# Nanobody substitutions at the interface with a BrnT family toxin

The target was a BrnT family toxin from Erwiniaceae.

Target sequence: MPLLYLHHGYTYEWDSKKAQHNLDKHKISFELACEVFDDPNILSTRDLSEIYGEERWQHLGEIKGCVVLLVVSTDRNDNIRIISARKALPKEIGRYRQW

Starting nanobody, numbered sequentially along the chain: QVQLVESGGGLVQAGGSLRLSCAASGFTGSIEKMGWYRQAPGKEREFVAAILSIGGITYYADSVKGRFTISRDNAKNTVYLQMNSLKPEDTAVYYCAVRAQEEGGPPFIVLYWGQGTQVTVSS

Here is the predicted structure of the unmutated complex.
């Protein structure tokens, strides 16, 4: 059963074990990852790996005014399901700032 | 051929309302974001509102928050801007903008613009 998280009027969800694994590995909580969607300059691209039977999106967004994250998500029943989150690599930051 | 068809502009008294529509067609890839910009005479084009395809998340310029509402009809690829409590300062040409990922290529994002629709708010 996914954890539901309300942030600025939108509902997010995730598997709590995956969230803990992501926090251990990347030091990014999924609560923090949701803040990329507060960024009006967010850059979202569709991930063609959607062969797993659901559409996936990669989001590049700035949080706290200083850090660009890469967040992977999918849609679930009007919720945004967070799959992974990490700091963006320099090439990804360049792509984000180009827009 | 990508087309953005805007409608709904016009002349309205201050305090009034207008609803803009933009129908998008001819895209071969995924639409990432749809939105509205505006340009008043002698000024640069400025952001008004946008709606993200994923999650339907909306963004607004501070000058329009609480007065304007953006929405999308996913089945029609149409974005709407409901403009309430209009002020003379809202007078501008309003442009529909669509950001889309083209099919058949790597992550190549293209920004498409509509022709613009005039909104005039009289005092």
């Amino acid at each position: 059963m996914p954890l539901l998280y309300l942030h600025h009027g939108y509902t997010y969800e995730w598997d709590s074990k995956k969230a803990q694994h992501n926090l251990d590995k990347h030091k990014i909580s999924f609560e923090l990852a949701c803040e990329v969607f507060d960024d009006p300059n967010i850059l979202s691209t569709r991930d063609l790996s959607e062969i797993y039977g659901e559409e996936r999106w990669q989001h590049l967004g700035e949080i706290k005014g200083c850090v660009v994250l890469l967040v992977v998500s999918t849609d679930r029943n009007d919720n945004i399901r967070i799959i992974s989150a990490r700091k963006a690599l320099p090439k990804e930051i360049g792509r984000y700032r180009q827009w | 051929q990508v087309q953005l068809v805007e409608s709904g502009g016009g002349l309205v008294q201050a305090g009034g309302s207008l609803r803009l529509s933009c129908a998008a067609s001819g895209f071969t890839g995924s639409i990432e974001k749809m939105g509205w910009y505006r340009q008043a005479p002698g000024k640069e084009r400025e952001f008004v509102a946008a709606i993200l395809s994923i999650g339907g998340i909306t963004y607004y310029a501070d000058s329009v928050k609480g007065r304007f509402t953006i929405s999308r009809d996913n089945a029609k690829n149409t974005v709407y801007l409901q403009m309430n409590s209009l002020k003379p300062e809202d007078t501008a040409v309003y442009y529909c903008a669509v950001r889309a990922q083209e099919e058949g290529g790597p992550p190549f994002i293209v920004l498409y613009w509509g022709q613009g629709t005039q909104v005039t708010v009289s005092s």

All structures and all effects of sequence changes were computed predictions, not measurements.

## CDR2 and CDR3 packing sites

Trial 1 introduced G55N+I109F+V110I. Binder Gly55 in CDR2 grazed target Tyr10 and Ile80. In CDR3, Ile109 rested against target Leu43, Thr45 and Trp99, and binder Val110 brushed that tryptophan. The combination was a loser for predicted binding by a wide margin and was discarded. The variant could not be placed reliably on the target, so no contacts were available to explain the loss or assign it to one substitution.

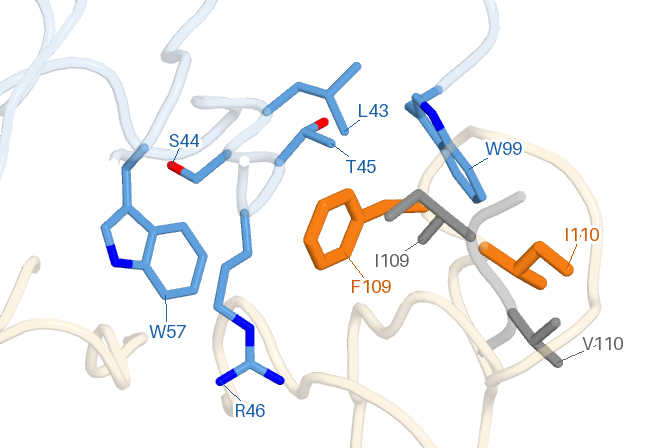
I109F+V110I near target Leu43, Thr45 and Trp99, with old side chains in gray, new ones in orange and target residues in blue. These views use one predicted model apiece and draw its polar contacts as dashes; some don't hold up in repeat predictions, and the text doesn't count them.

Trial 2 made G55F alone, replacing the glycine beside target Tyr10 and Ile80. Modelled binding rose, and this variant became the working design. Binder Phe55 lay against target Phe37, Ser73, Thr74, Asp75 and Ile80. Covering this partly hydrophobic patch with a ring probably outweighed the losses elsewhere: binder Ser30 gave up its hydrogen bond to target Arg46, and binder Ile54 its packing against target His59 and Asp75.

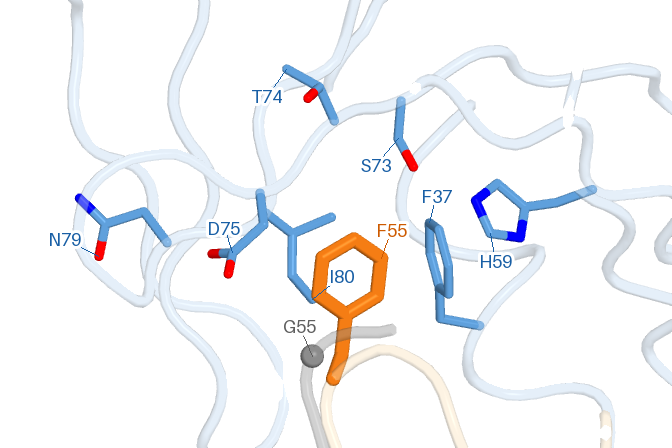
G55F with target Phe37, Ser73, Thr74, Asp75 and Ile80.

Trial 3 combined F55G+T58I+I109L. Binder Phe55 covered the patch just described, Thr58 hydrogen-bonded through its backbone to target Tyr10, and binder Ile109 contacted target Leu43 and Thr45. Next to the working design, this variant was predicted to bind better, and all three substitutions were carried forward.

The restored glycine made only glancing contacts, while binder Ile58 kept the backbone bond and Leu109 additionally reached target Trp99. Binder Ile54 regained target His59, and binder Ile57 regained target Ile80. Better seating of these aliphatic side chains may have repaid the loss of the ring, although no single substitution could be credited.

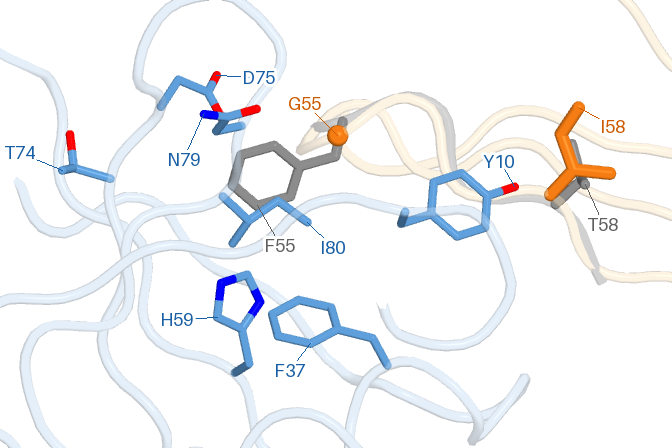
F55G+T58I with target Tyr10, Phe37, Asp75 and Ile80.

## Polar contacts along target Pro40 to Arg46

Trial 4 introduced K33D+I57M+I58L. Binder Lys33 in CDR1 hydrogen-bonded to the backbone of target Pro40 and Ile42. Binder Ile57 sat against target Tyr10, Phe37 and Ile80, and the backbone of binder Ile58 bonded to that tyrosine. The set was annotated as strongly affinity-reducing in the prediction and was dropped. No dependable bound arrangement emerged. Aspartate cannot donate hydrogen bonds to backbone carbonyls as lysine does, which offered one explanation, but the CDR2 substitutions could also have contributed.

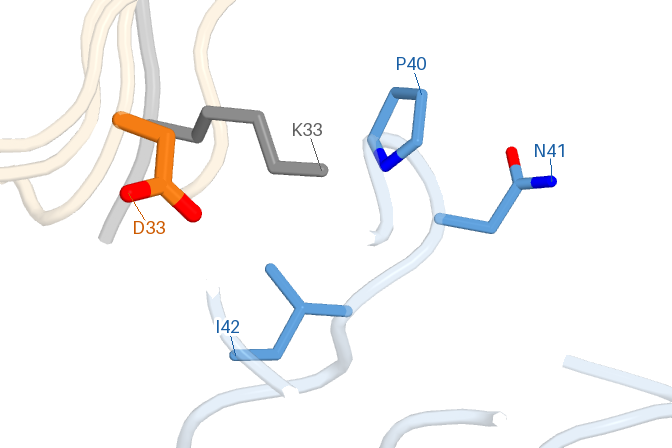
K33D, laid onto the earlier design's pose, with target Pro40, Asn41 and Ile42.

Trial 5 made E32D+Q101E. Binder Glu32 touched target Ser44 and hydrogen-bonded to its backbone. Binder Gln101 in CDR3 lay against target Thr45 and Arg46, bonding to the arginine's backbone. The pair was a heavy loser for predicted binding and was not kept.

Binder Asp32 still touched target Ser44, and binder Glu101 formed a salt bridge with target Arg46, but neither retained its bond to the target backbone. Binder Lys33 also lost its bond to target Ile42. The new charge pair apparently could not make up for the hydrogen bonds lost along this stretch.

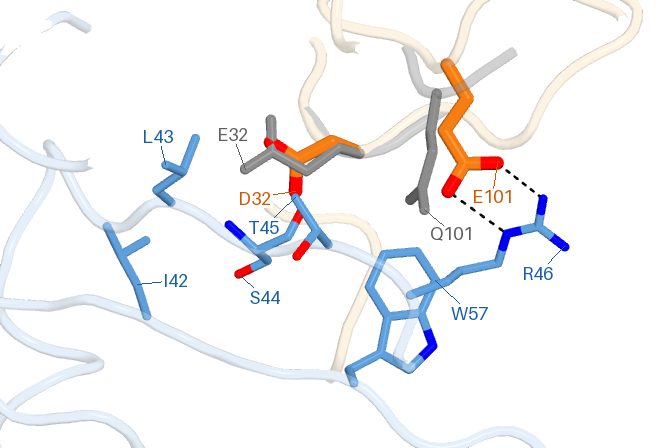
E32D+Q101E with target Ile42, Ser44, Thr45 and Arg46.

## The middle of the CDR2 and CDR3 loops

Trial 6 tested G55N alone, where the binder's glycine skimmed target Tyr10, Asp75 and Ile80. Computed binding dropped steeply, and glycine was retained. The variant had no well-defined position on the target. Because the larger phenylalanine had been accepted here in an earlier background, size was an unlikely cause. A polar amide may instead have been poorly suited to the surface around target Ile80.

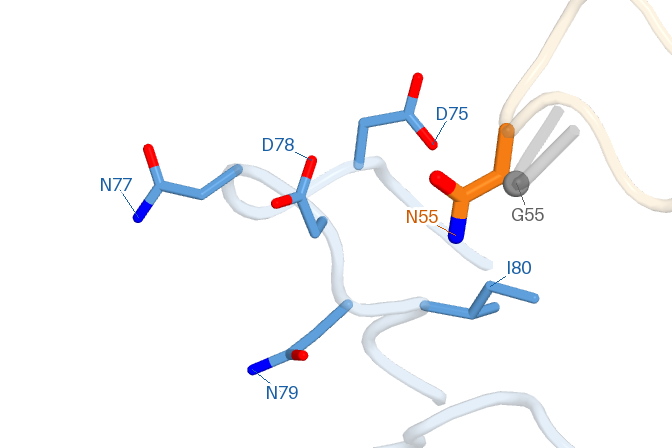
G55N with target Asp75, Asn77, Asp78, Asn79 and Ile80.

Trial 7 made I57L at the binder residue lodged against target Tyr10, Phe37 and Ile80. Compared with the working design, the variant was predicted to bind far worse, and it was set aside. No trustworthy complex was obtained. Leucine matches isoleucine in size and is similarly hydrophobic, so this patch probably depended on where the side chain branched.

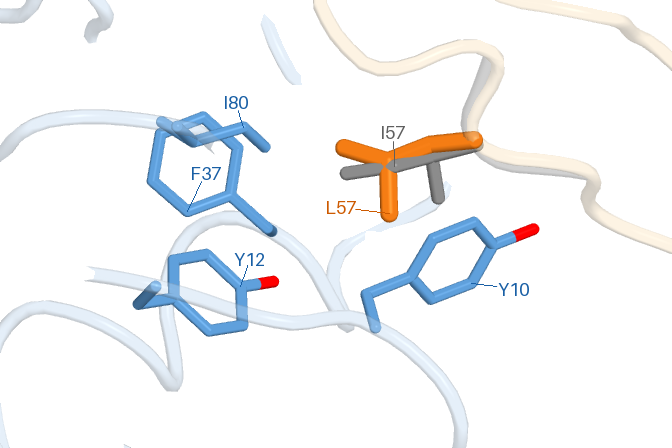
I57L with target Tyr10, Tyr12, Phe37 and Ile80.

Trial 8 introduced G105Y+F108L at binder CDR3 positions that had no persistent contact with the target. The predicted effect was affinity-enhancing, and both substitutions entered the working design. Neither new side chain made a lasting contact, so the contacts did not explain the gain. An influence on loop conformation was possible, and the two contributions were not separated.

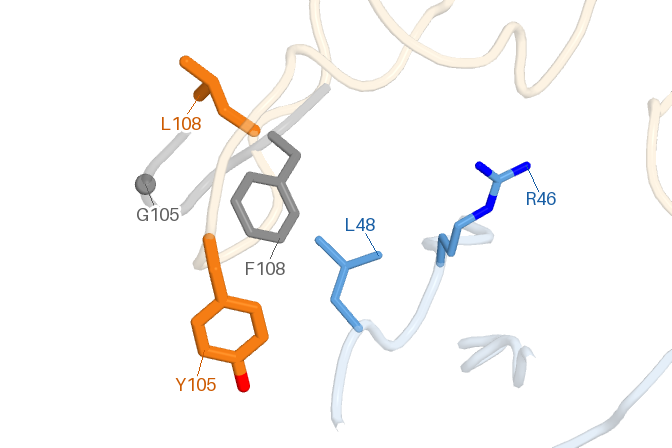
G105Y+F108L with target Arg46 and Leu48.

## The CDR1 edge

Trial 9 tested E32D alone, shortening the binder glutamate that lay against target Ser44 and bonded to its backbone. It was a loser for modelled binding by a large margin, and Glu32 stayed. Aspartate kept touching target Ser44 without the hydrogen bond, and binder Lys33 lost its bond to the backbone of target Ile42. With charge unchanged, shorter reach was the likely cause. E32D could therefore have been enough to produce the loss in trial 5.

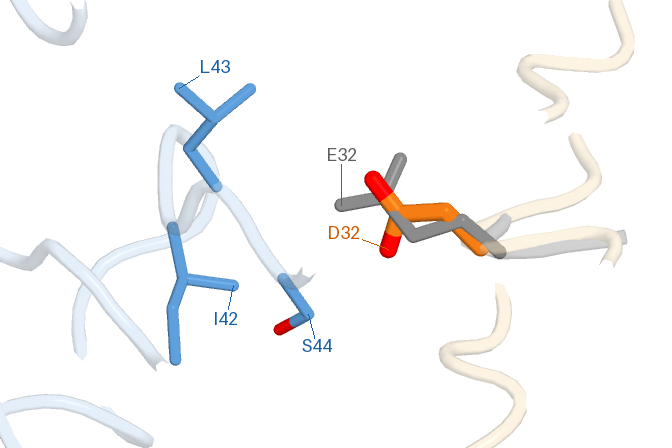
E32D with target Ile42, Leu43 and Ser44.

Trial 10 made K33R at the binder lysine that bonded to the backbone of target Pro40 and Ile42. Predicted binding rose, and arginine was carried forward. It bonded to the same residues, so no new partner accounted for the gain. Its flat guanidinium group may have met the carbonyls of this target loop with better geometry while preserving the positive charge.

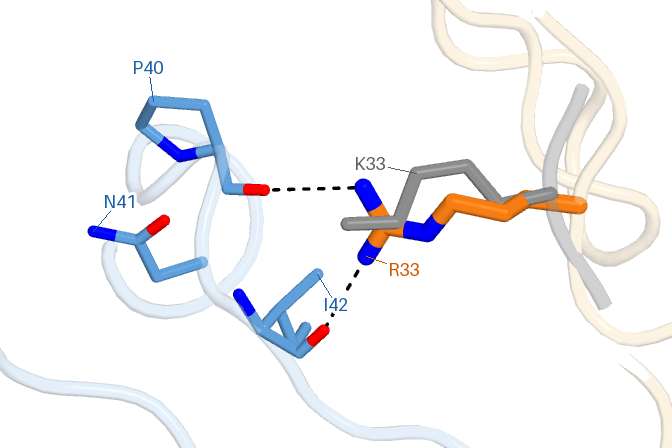
K33R with target Pro40, Asn41 and Ile42.

Trial 11 introduced S30N, replacing a binder serine that touched and hydrogen-bonded to target Arg46. The variant was expected to bind about as well as the working design, which remained unchanged. Asparagine kept the contact but not the bond. Binder Ile54 gained packing against target Ile80, while binder Tyr59 lost it against target Ile42. Either these shifts balanced out or the serine's bond contributed little.

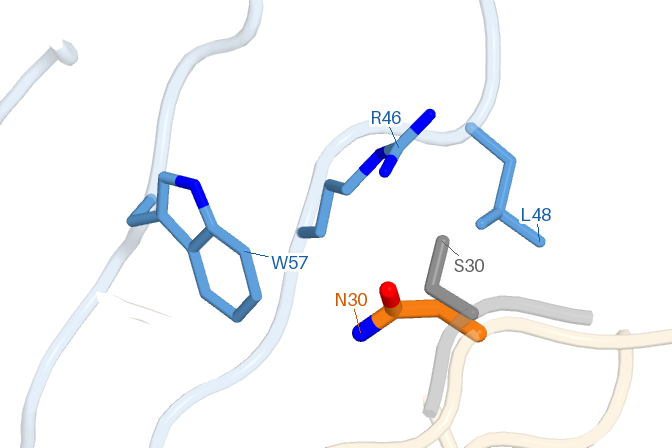
S30N with target Arg46, Leu48 and Trp57.

## The CDR2 flanks and neighbouring loops

Trial 12 combined I57V+Y59R. Binder Ile57 contacted target Tyr10, Phe37 and Ile80. Binder Tyr59 lay across target Phe37, Asp39, Pro40 and Ile42, hydrogen-bonding to the backbone of Phe37 and Asp39. The computed annotation was strongly affinity-reducing, and the pair was rejected. The prediction did not settle on a binding mode. A smaller residue at binder position 57 and the loss of the ring at 59 could each have weakened packing around target Phe37.

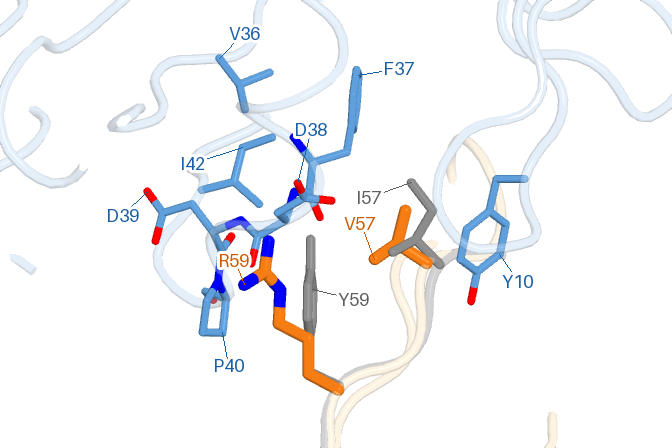
I57V+Y59R, laid onto the earlier design's pose, with target Tyr10, Phe37, Asp39 and Pro40.

Trial 13 made S30T+I58L. Binder Ser30 touched and bonded to target Arg46, and binder Ile58 bonded through its backbone to target Tyr10. The pair was roughly neutral for predicted binding and was not adopted. Binder Thr30 kept the hydrogen bond but packed against target Trp57 instead, and binder Leu58 kept the backbone bond. Preserving these bonds probably made the exchanges easy to accommodate.

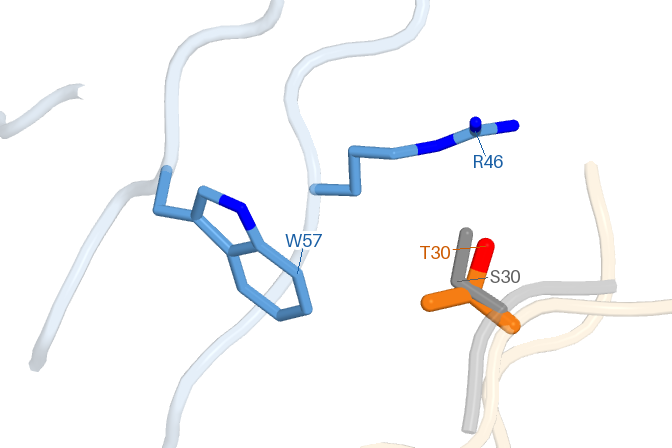
S30T with target Arg46 and Trp57.

Trial 14 introduced E32D+I58T, altering the binder residues that bonded to target Ser44 and Tyr10, respectively. Modelled binding fell sharply, and neither substitution was kept. Binder Thr58 added a side-chain hydrogen bond to target Tyr10. However, binder Asp32 lost its bond to the target Ser44 backbone, and binder Pro107 no longer packed against target Thr45. Given trial 9, aspartate was the likelier cause, although a cost from threonine was not excluded.

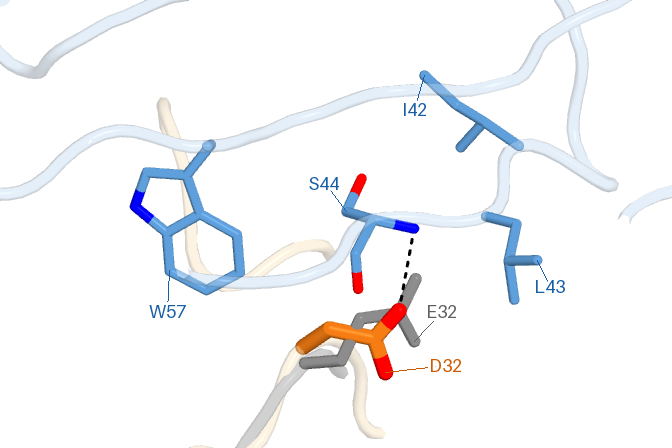
E32D with target Ile42, Leu43, Ser44 and Trp57.

Trial 15 made L52Q at a binder CDR2 leucine that rested on target Ile42. Next to the working design, the variant was predicted to bind far worse, so leucine stayed. Glutamine only brushed target Ile42 and Ser44, and binder Arg33 lost its bond to the target Ile42 backbone. The polar side chain probably failed to reproduce leucine's close nonpolar fit, unsettling the adjacent hydrogen bond as well.

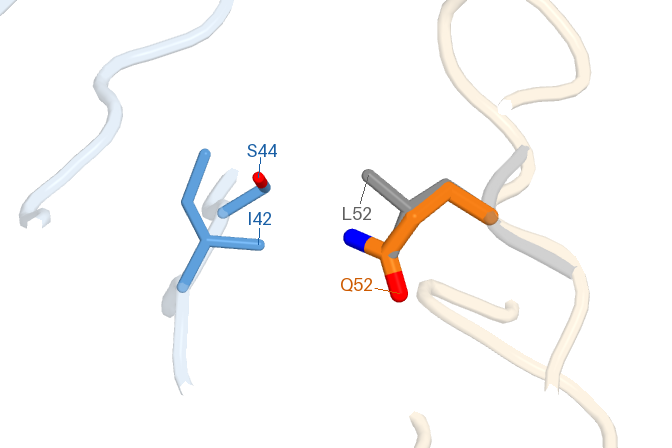
L52Q with target Ile42 and Ser44.

Trial 16 combined Y59W+L109I+L111V. Binder Tyr59 spanned target Phe37, Asp39, Pro40 and Ile42. Binder Leu109 contacted target Leu43, Thr45 and Trp99, and binder Leu111 shared that tryptophan. The set was annotated as greatly reducing predicted affinity and was discarded.

Binder Trp59 kept the bond to the target Phe37 backbone, but lost its packing on that residue and the bond to target Asp39. Binder Leu52 shifted from target Ile42 to Phe37, whereas the new CDR3 residues kept their partners. This pattern suggested a poor fit for the larger indole, but Y59W was not tested alone.

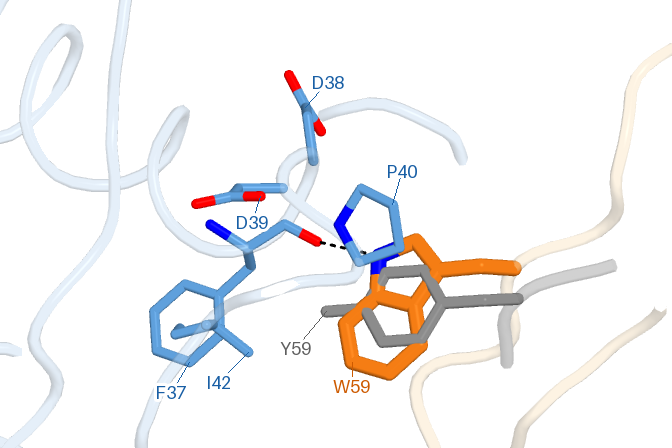
Y59W with target Phe37, Asp39, Pro40 and Ile42.

Trial 17 tested E32D alone with Arg33 now in the binder, again replacing the glutamate bonded to the target Ser44 backbone. It was a loser for predicted binding, though by less than in trial 9, and was not retained. This time aspartate preserved that bond, and binder Ile54 gained contact with target Ile80, but binder Arg33 lost its bond to target Ile42. The shorter side chain seemed unable to reach target Ser44 while leaving the neighbouring bonds intact.

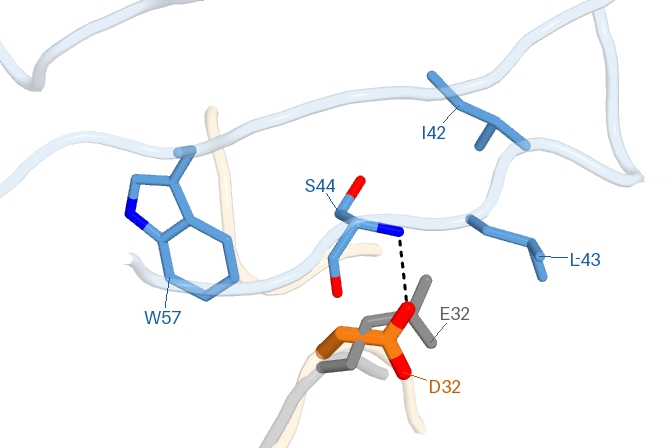
E32D with target Ile42, Leu43, Ser44 and Trp57.

Trial 18 introduced L52I at the binder leucine lying against target Ile42. Computed binding dropped steeply, and the working design stood. Isoleucine made only marginal contact with that residue. Together with L52Q, this suggested that the site needed leucine's shape and that hydrophobicity alone was insufficient.

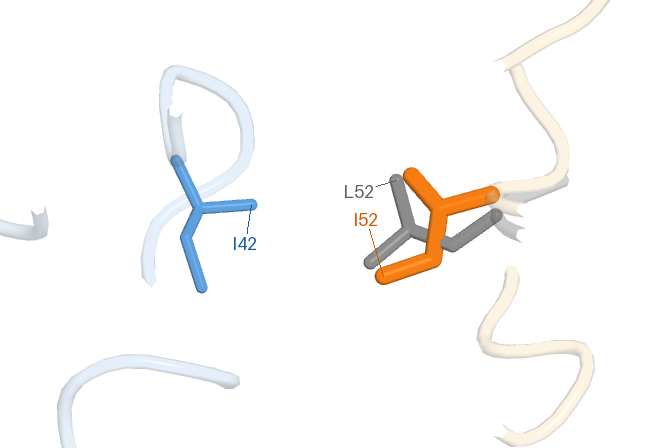
L52I with target Ile42.

## The interface as a whole

The best design, reached in trial 10, carried K33R+T58I+G105Y+F108L+I109L. It was predicted to bind far better than the starting nanobody, and its interface was modelled with confidence.

Final sequence: QVQLVESGGGLVQAGGSLRLSCAASGFTGSIERMGWYRQAPGKEREFVAAILSIGGIIYYADSVKGRFTISRDNAKNTVYLQMNSLKPEDTAVYYCAVRAQEEGYPPLLVLYWGQGTQVTVSS

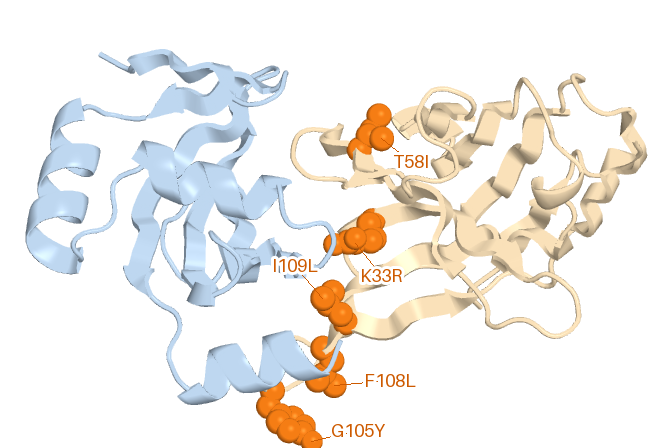
The whole final complex, with the target in pale blue, the binder in pale orange and the side chains that differ from the start as orange spheres.

The predictions favored long polar side chains that reached the target's backbone: binder Glu32 for target Ser44, and binder Arg33 for target Pro40 and Ile42. They also favored closely fitted aliphatic residues, with binder Leu52 on target Ile42 and binder Ile57 against target Tyr10, Phe37 and Ile80. Support for binder Tyr59 across target Phe37 to Ile42, binder Gln101 at target Arg46, and binder Leu109 and Leu111 on target Trp99 came only from contacts and combined substitutions. Binder Ile54 and Arg99 also made contacts but were never varied.

Binder positions 30 and 58 tolerated conservative changes, position 55 accepted glycine or phenylalanine, and Tyr105 with Leu108 helped without a clear structural reason. The predictions argued against shortening binder Glu32, placing an amide at position 52 or 55, and exchanging leucine and isoleucine at 52 or 57. Less certainly, they also disfavored an acidic residue at binder position 33 and the replacement of Tyr59.